# An antibody Fv against endoribonuclease YbeY, mutation by mutation

The surface this antibody covers on endoribonuclease YbeY has three parts: a loop near the N-terminus, a small acidic patch, and a helix face that mixes greasy and polar side chains.

Target: MVIIQNNIHDLSVNEDDLSCILQKVVKEWGKGESELLVRLVDEAEIQNLNKVYRYKDEPTNVLSFPTDLPIEIDEKILGDVVICIQIVLKESIEQHKSFNNHLMHMAVHGTLHLLGYDHIDTKDAQNMANLERKILAKIGINNPY

Starting Fv: VH: EVQLVESGGGLVQPGKSLKLSCEASGFTFSNSYMHWVRQAPGRGLESVAYINQDGSEKKYADAVKGRFTVSRDNAKNLLFLQMNILKSEDTAMYYCARGKLYLDYWGQGTMVTVSS VL: DIQMTQSPSSLPASLGDRVTINCQASQDIDYYLNWYQQKPGKAPKLLIYYAIKLVDGVPSRFSGSGSGRDSSFTISSLESEDIGSYYCQQGKSSLFTFGPGTKLEIK

Predicted structure:
């Protein structure tokens, strides 16, 4: 189950589409039905989170926070994906990308991190990029890179 | 349906006080960022006050600092503006509005007239 | 404090005209700029947010452009229902600042 928290009342995101896409990602590339919280936040909030939990006092587009819940709890809670819409918009303009495509790419990227995919080395980064391209193509978003 | 309804406006003498209210419905008020915006007759829009979700952060225009206090009652879905030591230049339509980065919903306003 | 200016202050125009309103901020506000329409006797209405994005249901003849310190608002072909006042607003700081407004009139 994917829950979208939009306390800033952002108007730019189709929350149903975002939730639907991420539910498919979690179901197909995760371990069955898991819970994901997606938080839409402003630049000040994501900068504070990045400072406190990553020791970087700067805004960023997406942060992923895995859950610390014990395994014996009968819930498959992945954690939180936190998205700053203003940074995603700015990046999409600068990179000449569709806003919606860039948003979906960042949301999928953050979700894959919670599912245990990473890009520490070149091989892992290329495998993750290939997987992201495959996922986005299935939902009609061609070549996000 | 989101609704914001201001009340408490009226005619008041200089130096007196008035308290405006805004009743919110159709959204989770306690999660919202709220504003008071005023407009003098024939003039432009001017921010008066800002309050965050739990009231821990408040900001005021310089023209009203020390005289006006914004507050909220999240249990009752009410936003308030306490206006003390009113001046003729405070005469305006007062709107409450919702938003963090832009004001996506506005009330209809309540008129405050400060005149001797 | 972020000061906003707006030009022109008054804009007489004919139906079908392309209309442009300019807005300047005293400092860089990125894309944190919004445009409002206020019809006589009504509360303001948000038309454009994030400098360039159109609110759902707003006609496509309205558009916004720019970023940083300089932004503009355009009506591609003026219609009679577009009469009113237009305000830009910075959303970078918690206490918003509005431009002084532009009164759009049919000449």
């Amino acid at each position: 189950m994917v829950i979208i928290q939009n306390n800033i009342h952002d108007l730019s995101v189709n929350e149903d589409d975002l939730s639907c896409i991420l539910q498919k990602v979690v179901k197909e590339w995760g371990k069955g039905e898991s819970e994901l919280l997606v938080r839409l936040v402003d630049e000040a909030e994501i900068q504070n989170l990045n400072k406190v939990y990553r020791y970087k006092d700067e805004p960023t587009n997406v942060l992923s926070f895995p859950t610390d819940l014990p395994i014996e709890i009968d819930e498959k809670i992945l954690g939180d994906v936190v998205i700053c819409i203003q940074i995603v918009l700015k990046e999409s303009i600068e990179q000449h990308k569709s806003f919606n495509n860039h948003l979906m790419h960042m949301a999928v990227h953050g979700t894959l991190h919670l599912l245990g995919y990473d890009h520490i080395d070149t091989k892992d980064a290329q495998n993750m990029a290939n997987l992201e391209r495959k996922i986005l193509a299935k939902i009609g978003i061609n070549n996000p890179y | 349906e989101v609704q914001l309804v201001e009340s408490g406006g009226g005619l008041v003498q200089p130096g007196k006080s008035l308290k405006l209210s805004c009743e919110a419905s159709g959204f989770t008020f306690s999660n919202s960022y709220m504003h008071w915006v005023r407009q003098a007759p024939g003039r432009g829009l001017e921010s008066v006050a800002y309050i965050n979700q739990d009231g821990s952060e408040k900001k005021y225009a310089d023209a009203v600092k020390g005289r006006f206090t914004v507050s909220r009652d999240n249990a009752k879905n009410l936003l308030f503006l306490q206006m003390n030591i009113l001046k003729s230049e405070d005469t305006a339509m007062y709107y409450c509005a919702r938003g963090k980065l832009y004001l996506d919903y506005w009330g209809q306003g309540t008129m405050v007239t400060v005149s001797s | 404090d972020i000061q906003m200016t707006q030009s022109p202050s008054s804009l007489p125009a004919s139906l079908g005209d392309r209309v442009t309103i300019n807005c300047q901020a005293s400092q860089d506000i990125d894309y944190y700029l919004n445009w409002y329409q206020q019809k006589p006797g009504k509360a303001p209405k948000l038309l454009i947010y994030y400098a360039i994005k159109l609110v759902d249901g707003v006609p496509s003849r309205f558009s916004g452009s720019g970023s940083g310190r300089d932004s503009s608002f355009t009506i591609s072909s003026l219609e009679s229902e577009d009469i009113g006042s237009y305000y830009c607003q910075q959303g970078k700081s918690s206490l918003f600042t509005f431009g002084p407004g532009t009164k759009l009139e049919i000449k």

All structures and effects here come from comparing computed models of the interface, and none is measured. Antibody residues carry H: or L: for the heavy or light chain and are numbered sequentially along each. Residues without a prefix belong to the target.

The loop runs from Asn7 to Ser12, the acidic patch is Asp42 and Glu43, and the helix face spans Ile85 to Ile93. Each round is compared with the parent sequence, meaning the best design so far.

## Where both chains meet the N-terminal loop

Round 1 combines H:Asp104 to Leu with L:Tyr50 to Trp, and the pair is predicted to be severely damaging. In the parent, H:Asp104 of CDR-H3 only grazes His9 and Leu11, while L:Tyr50 of CDR-L2 hydrogen-bonds to Asp10 and rests against Ile85, Gln86 and Leu89. The variant has no reliable binding pose. Tryptophan may be too bulky between loop and helix, but either mutation could be responsible.

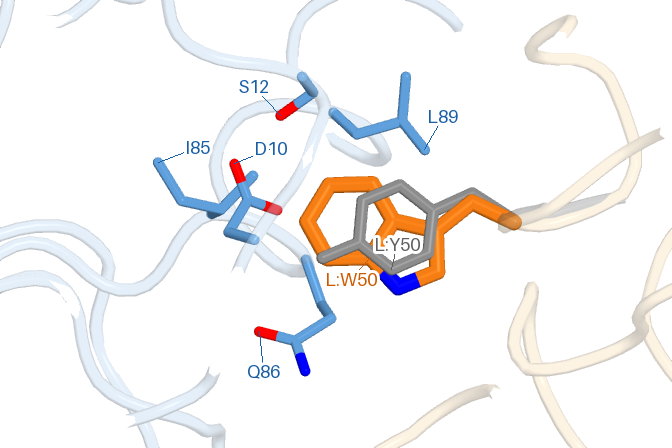
L:Tyr50 to Trp, overlaid on the parent's pose near Asp10, Ile85, Gln86 and Leu89, with the old side chain gray, the new one orange and target residues blue. Each close-up shows one of several predicted models, with close polar atoms joined by dashes; a bond that most other predictions lack is treated as absent in the text.

Round 2 pairs H:Asp104 to Lys with the same L:Tyr50 to Trp, and is also predicted to be severely damaging. Again the model cannot place the antibody with confidence. The shared tryptophan is a natural suspect, though both rounds also remove the aspartate's negative charge.

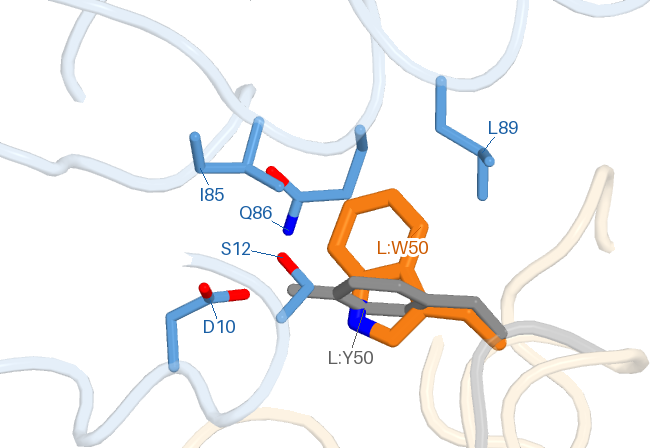
L:Tyr50 to Trp in round 2, overlaid on the parent's pose beside Asp10, Ser12, Ile85, Gln86 and Leu89.

In round 3, L:Tyr49 to Met is predicted to be highly damaging on its own. This framework tyrosine lies against Leu11 and Ser12 and hydrogen-bonds to their backbone. With methionine, no dependable pose remains. A flexible thioether offers neither the flat ring nor the hydroxyl, and this round cannot say which matters more.

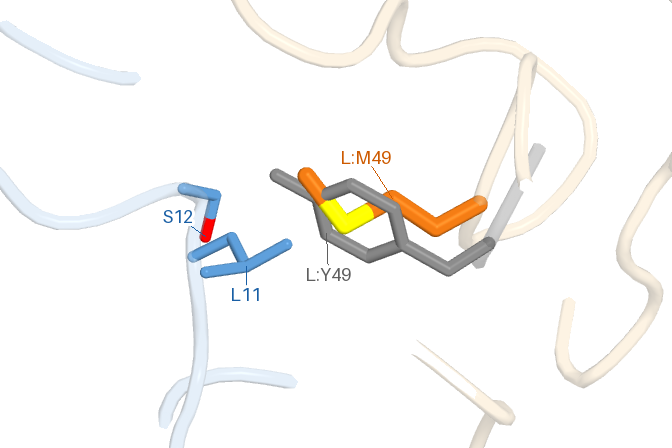
L:Tyr49 to Met next to Leu11 and Ser12.

Round 4 makes H:Leu103 to Phe together with L:Tyr49 to Phe, a combination predicted to be advantageous. L:Phe49 gives up the backbone hydrogen bonds but still lies against Leu11 and Ser12, which suggests the ring is the important part. Position H:103 in CDR-H3 has no consistent target contact before or after, although nearby H:Lys100 gains packing against Asp42. The credit cannot be divided, and both mutations enter the parent sequence.

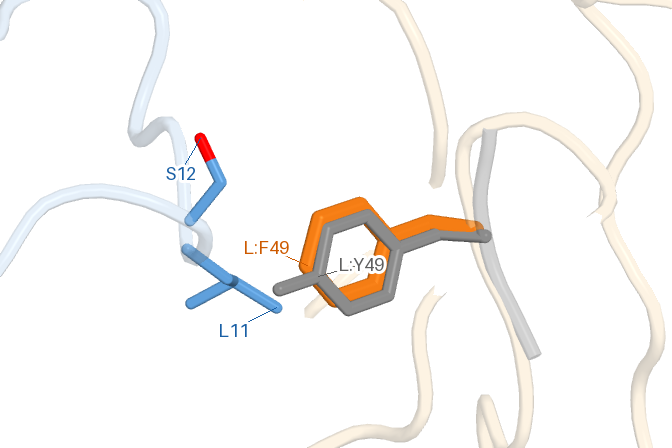
L:Tyr49 to Phe beside Leu11 and Ser12.

L:Phe49 to Leu, in round 5, is predicted to be damaging. Leucine hardly reaches Leu11 and Ser12. Elsewhere H:Tyr102 gains a hydrogen bond to Asp10 and H:Asp104 settles against Leu11, without making up the difference. Taken with the methionine result, this implies that the loop prefers a broad aromatic face to an aliphatic chain.

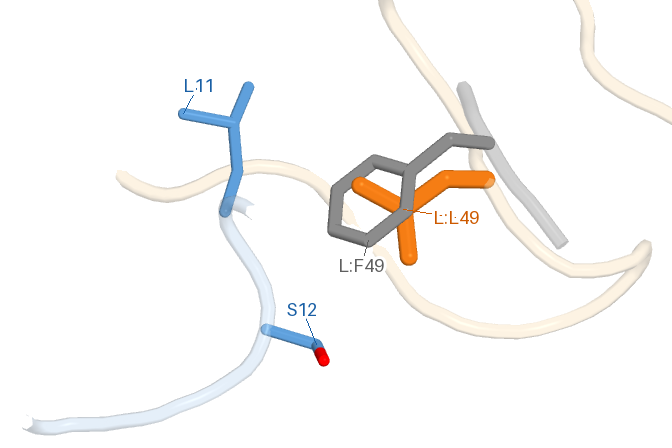
L:Phe49 to Leu alongside Leu11 and Ser12.

## The heavy chain around Asp42

Round 6 tries H:Leu101 to Phe, which is predicted to be strongly damaging. The CDR-H3 leucine sits against Asp42 and Gln86, and with phenylalanine the model finds no convincing complex. The space between those residues probably suits a compact, branched side chain better than a rigid ring.

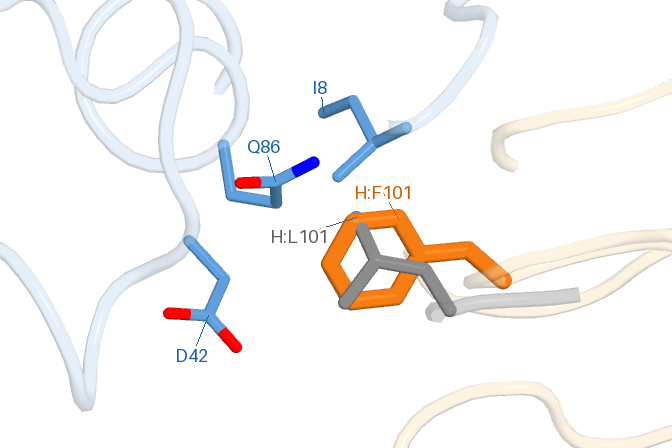
H:Leu101 to Phe among Ile8, Asp42 and Gln86.

For round 7, H:Asn31 to Ser plus H:Lys100 to Tyr is predicted to be severely damaging. In the parent, H:Asn31 of CDR-H1 touches Asn7, while H:Lys100 lies along Ile8 and Asp42 and forms a salt bridge with the latter. The variant has no trustworthy pose. Losing that charge pair is a plausible cause, but the serine may contribute.

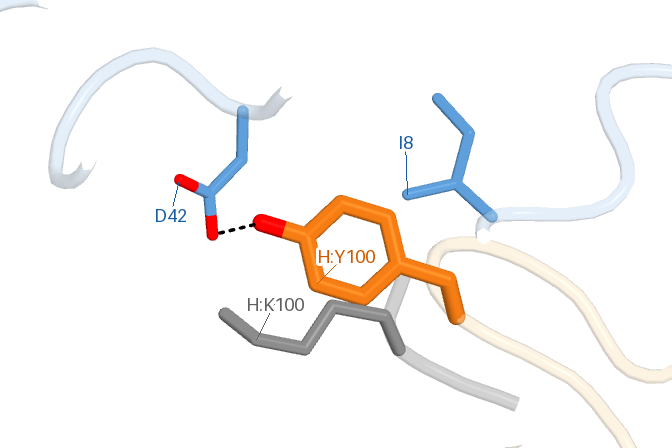
H:Lys100 to Tyr near Ile8 and Asp42.

## The light chain on the helix face

Round 8 changes L:Tyr32 to Asn, and this is predicted to be advantageous. The CDR-L1 tyrosine hydrogen-bonds to Glu43 and presses against both Glu43 and Gln86. Asparagine trades all that for a hydrogen bond to Gln86, while H:Asp104 gains contact with Leu11. Amides pair well because each can both donate and accept, and the smaller residue may let the Fv seat more comfortably. L:Asn32 is carried forward.

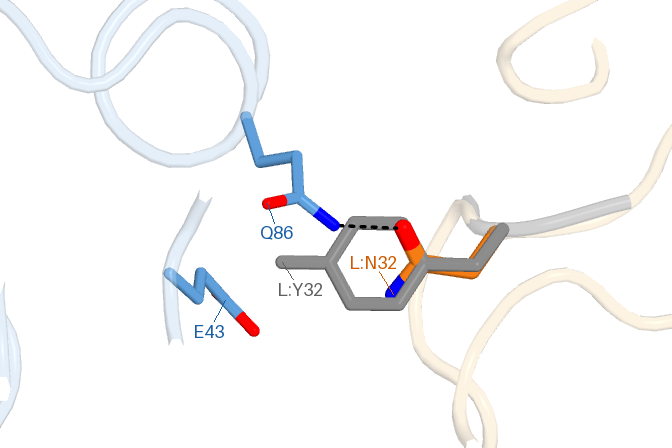
L:Tyr32 to Asn beside Glu43 and Gln86.

In round 9, L:Tyr50 to His is predicted to be damaging. Histidine keeps the hydrogen bond to Asp10 and the contact with Leu89, but loses Ile85 and Gln86. L:Asp30 gains packing against Lys90, whereas H:Leu101 slips off Asp42, H:Asp104 off Leu11 and L:Lys53 off Leu89. The hydrogen bond alone seems insufficient: tyrosine's larger ring also covers the helix.

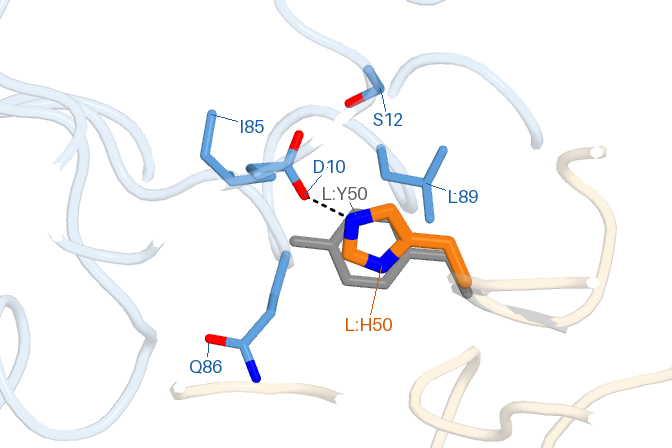
L:Tyr50 to His among Asp10, Ser12, Ile85, Gln86 and Leu89.

## CDR-H3 and the flanking CDR1 loops

Round 10 brings H:Lys100 to Tyr with H:Asp104 to His, and the result is predicted to be very damaging. H:Tyr100 lies against Ile8 and Asp42, but a neutral hydrogen bond to Asp42 replaces the salt bridge. H:His104 touches Leu11 as the aspartate does. The light chain gains contacts with Lys90 and Asp10, while H:Asn31 loses Asn7 and H:Leu101 loses Asp42. As in round 7, the outcome fits a need for positive charge near Asp42, though the lysine is not changed alone.

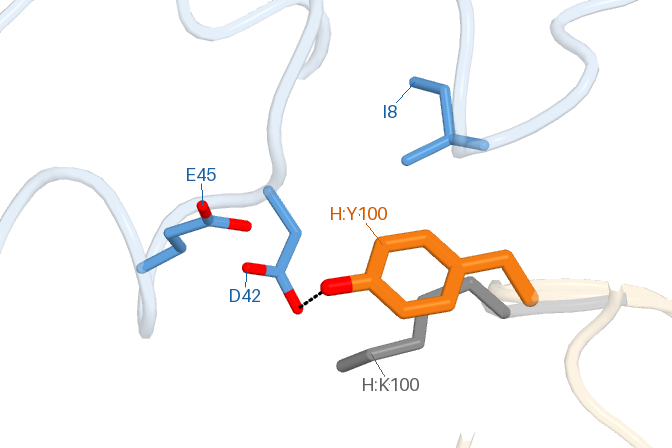
H:Lys100 to Tyr near Ile8, Asp42 and Glu45.

H:Asp104 to Tyr and L:Tyr31 to Phe, combined in round 11, are predicted to be severely damaging. The parent has H:Asp104 against Leu11 and L:Tyr31 of CDR-L1 against Lys90 and Ile93, but the variant cannot be placed reliably. Removing a hydroxyl looks milder than swapping a small acid for a large ring, so H:104 is the likelier source, though this is unproven.

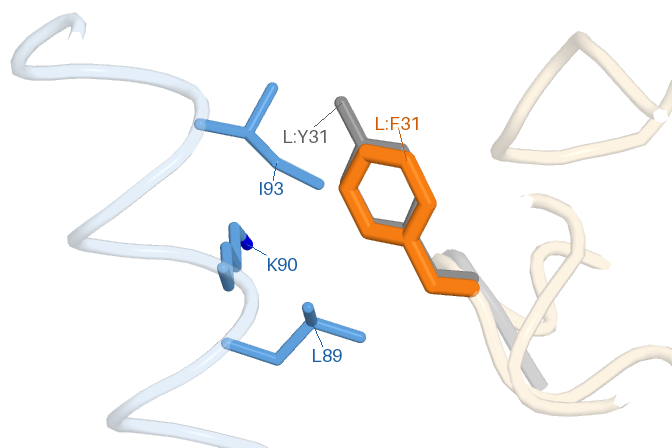
L:Tyr31 to Phe, overlaid on the parent's pose near Leu89, Lys90 and Ile93.

Round 12 changes H:Arg98 to Ser and H:Tyr102 to Asn, which together are predicted to be heavily damaging. The arginine rests on His9, and the tyrosine covers Leu11 and hydrogen-bonds to its backbone. No credible pose survives. Shortening both CDR-H3 side chains presumably removes much of the hold on the loop.

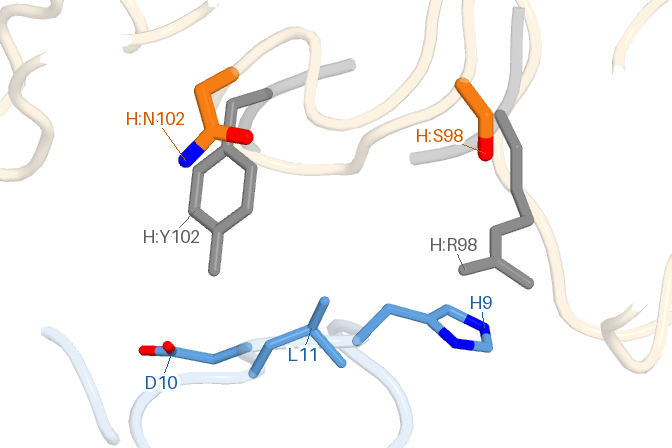
H:Tyr102 to Asn and H:Arg98 to Ser beside His9, Asp10 and Leu11.

In round 13, H:Leu101 to Gly with H:Asp104 to Gly is predicted to be severely damaging. The side chains that meet Asp42, Gln86 and Leu11 are gone, and the model settles on no firm pose. Glycines may also make CDR-H3 too flexible to hold its shape.

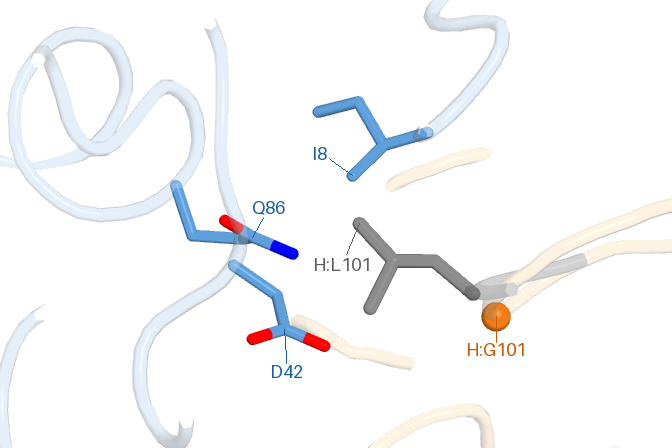
H:Leu101 to Gly near Ile8, Asp42 and Gln86.

Round 14, H:Asn31 to His, is predicted to be tolerated, with essentially no change. Histidine touches Asn7 just as asparagine does, and L:Lys53 loses its contact with Leu89. This spot seems to accept either polar side chain. With nothing gained, the parent keeps asparagine.

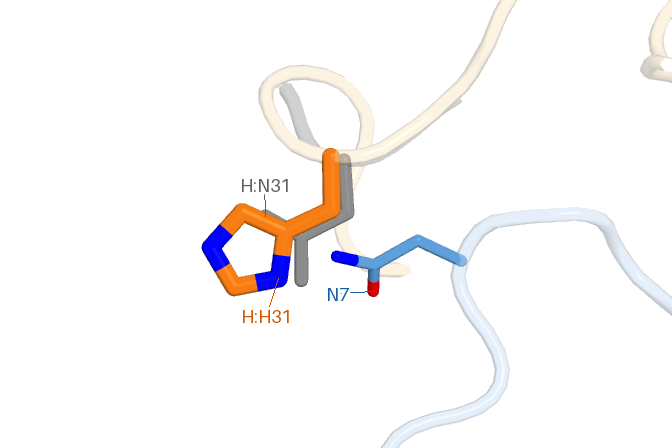
H:Asn31 to His next to Asn7.

H:Leu101 to Tyr, in round 15, is predicted to be strongly damaging. Leucine's fit against Asp42 and Gln86 gives way to a complex with no dependable pose. A hydroxyl that could in principle bond to those polar neighbours does not rescue the ring, which supports the steric reading of round 6.

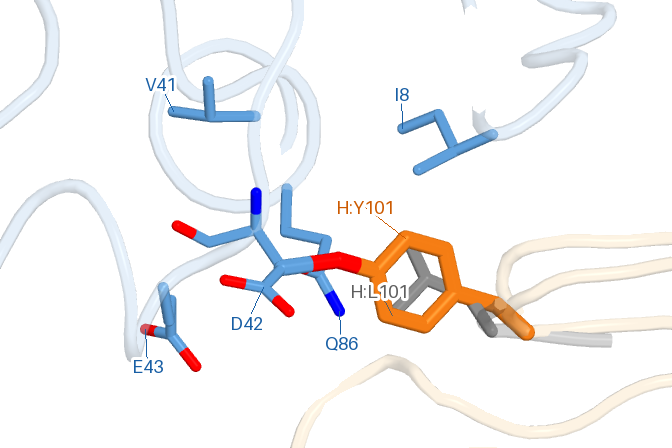
H:Leu101 to Tyr among Ile8, Val41, Asp42, Glu43 and Gln86.

## The whole interface

The best design is the round 8 sequence, carrying H:Leu103 to Phe, L:Tyr49 to Phe and L:Tyr32 to Asn. It is predicted to be far better than the start, with a moderately confident interface.

Final Fv: VH: EVQLVESGGGLVQPGKSLKLSCEASGFTFSNSYMHWVRQAPGRGLESVAYINQDGSEKKYADAVKGRFTVSRDNAKNLLFLQMNILKSEDTAMYYCARGKLYFDYWGQGTMVTVSS VL: DIQMTQSPSSLPASLGDRVTINCQASQDIDYNLNWYQQKPGKAPKLLIFYAIKLVDGVPSRFSGSGSGRDSSFTISSLESEDIGSYYCQQGKSSLFTFGPGTKLEIK

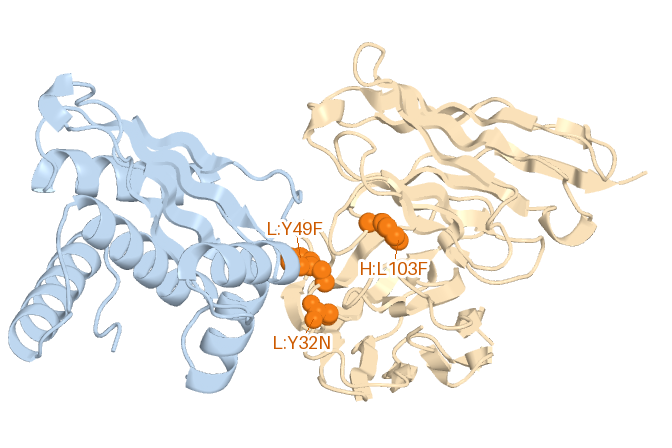
The final complex, with the target pale blue, the Fv pale orange and the side chains that differ from the start as orange spheres.

Along the N-terminal loop, the predictions favor aromatic cover for Leu11 and Ser12. That means a ring at L:49, where the hydroxyl appears dispensable. The favored design also keeps H:Tyr102 on Leu11 and H:Arg98 on His9, though these are tested only together. Beside Asn7, H:31 can be asparagine or histidine.

Near Asp42, they favor leucine at H:101 and, less certainly, a salt-bridging lysine at H:100. On the helix, they favor a small amide at L:32 to pair with Gln86, and tyrosine at L:50 to link Asp10 with Ile85, Gln86 and Leu89.

The predictions argue against aromatic rings at H:101, methionine or leucine at L:49, and histidine at L:50. Tryptophan at L:50 and glycines in CDR-H3 are suspect, although they appear only in combinations. The same caution applies to replacing H:Asp104: its contact is modest, yet every variant without it is predicted to fare far worse.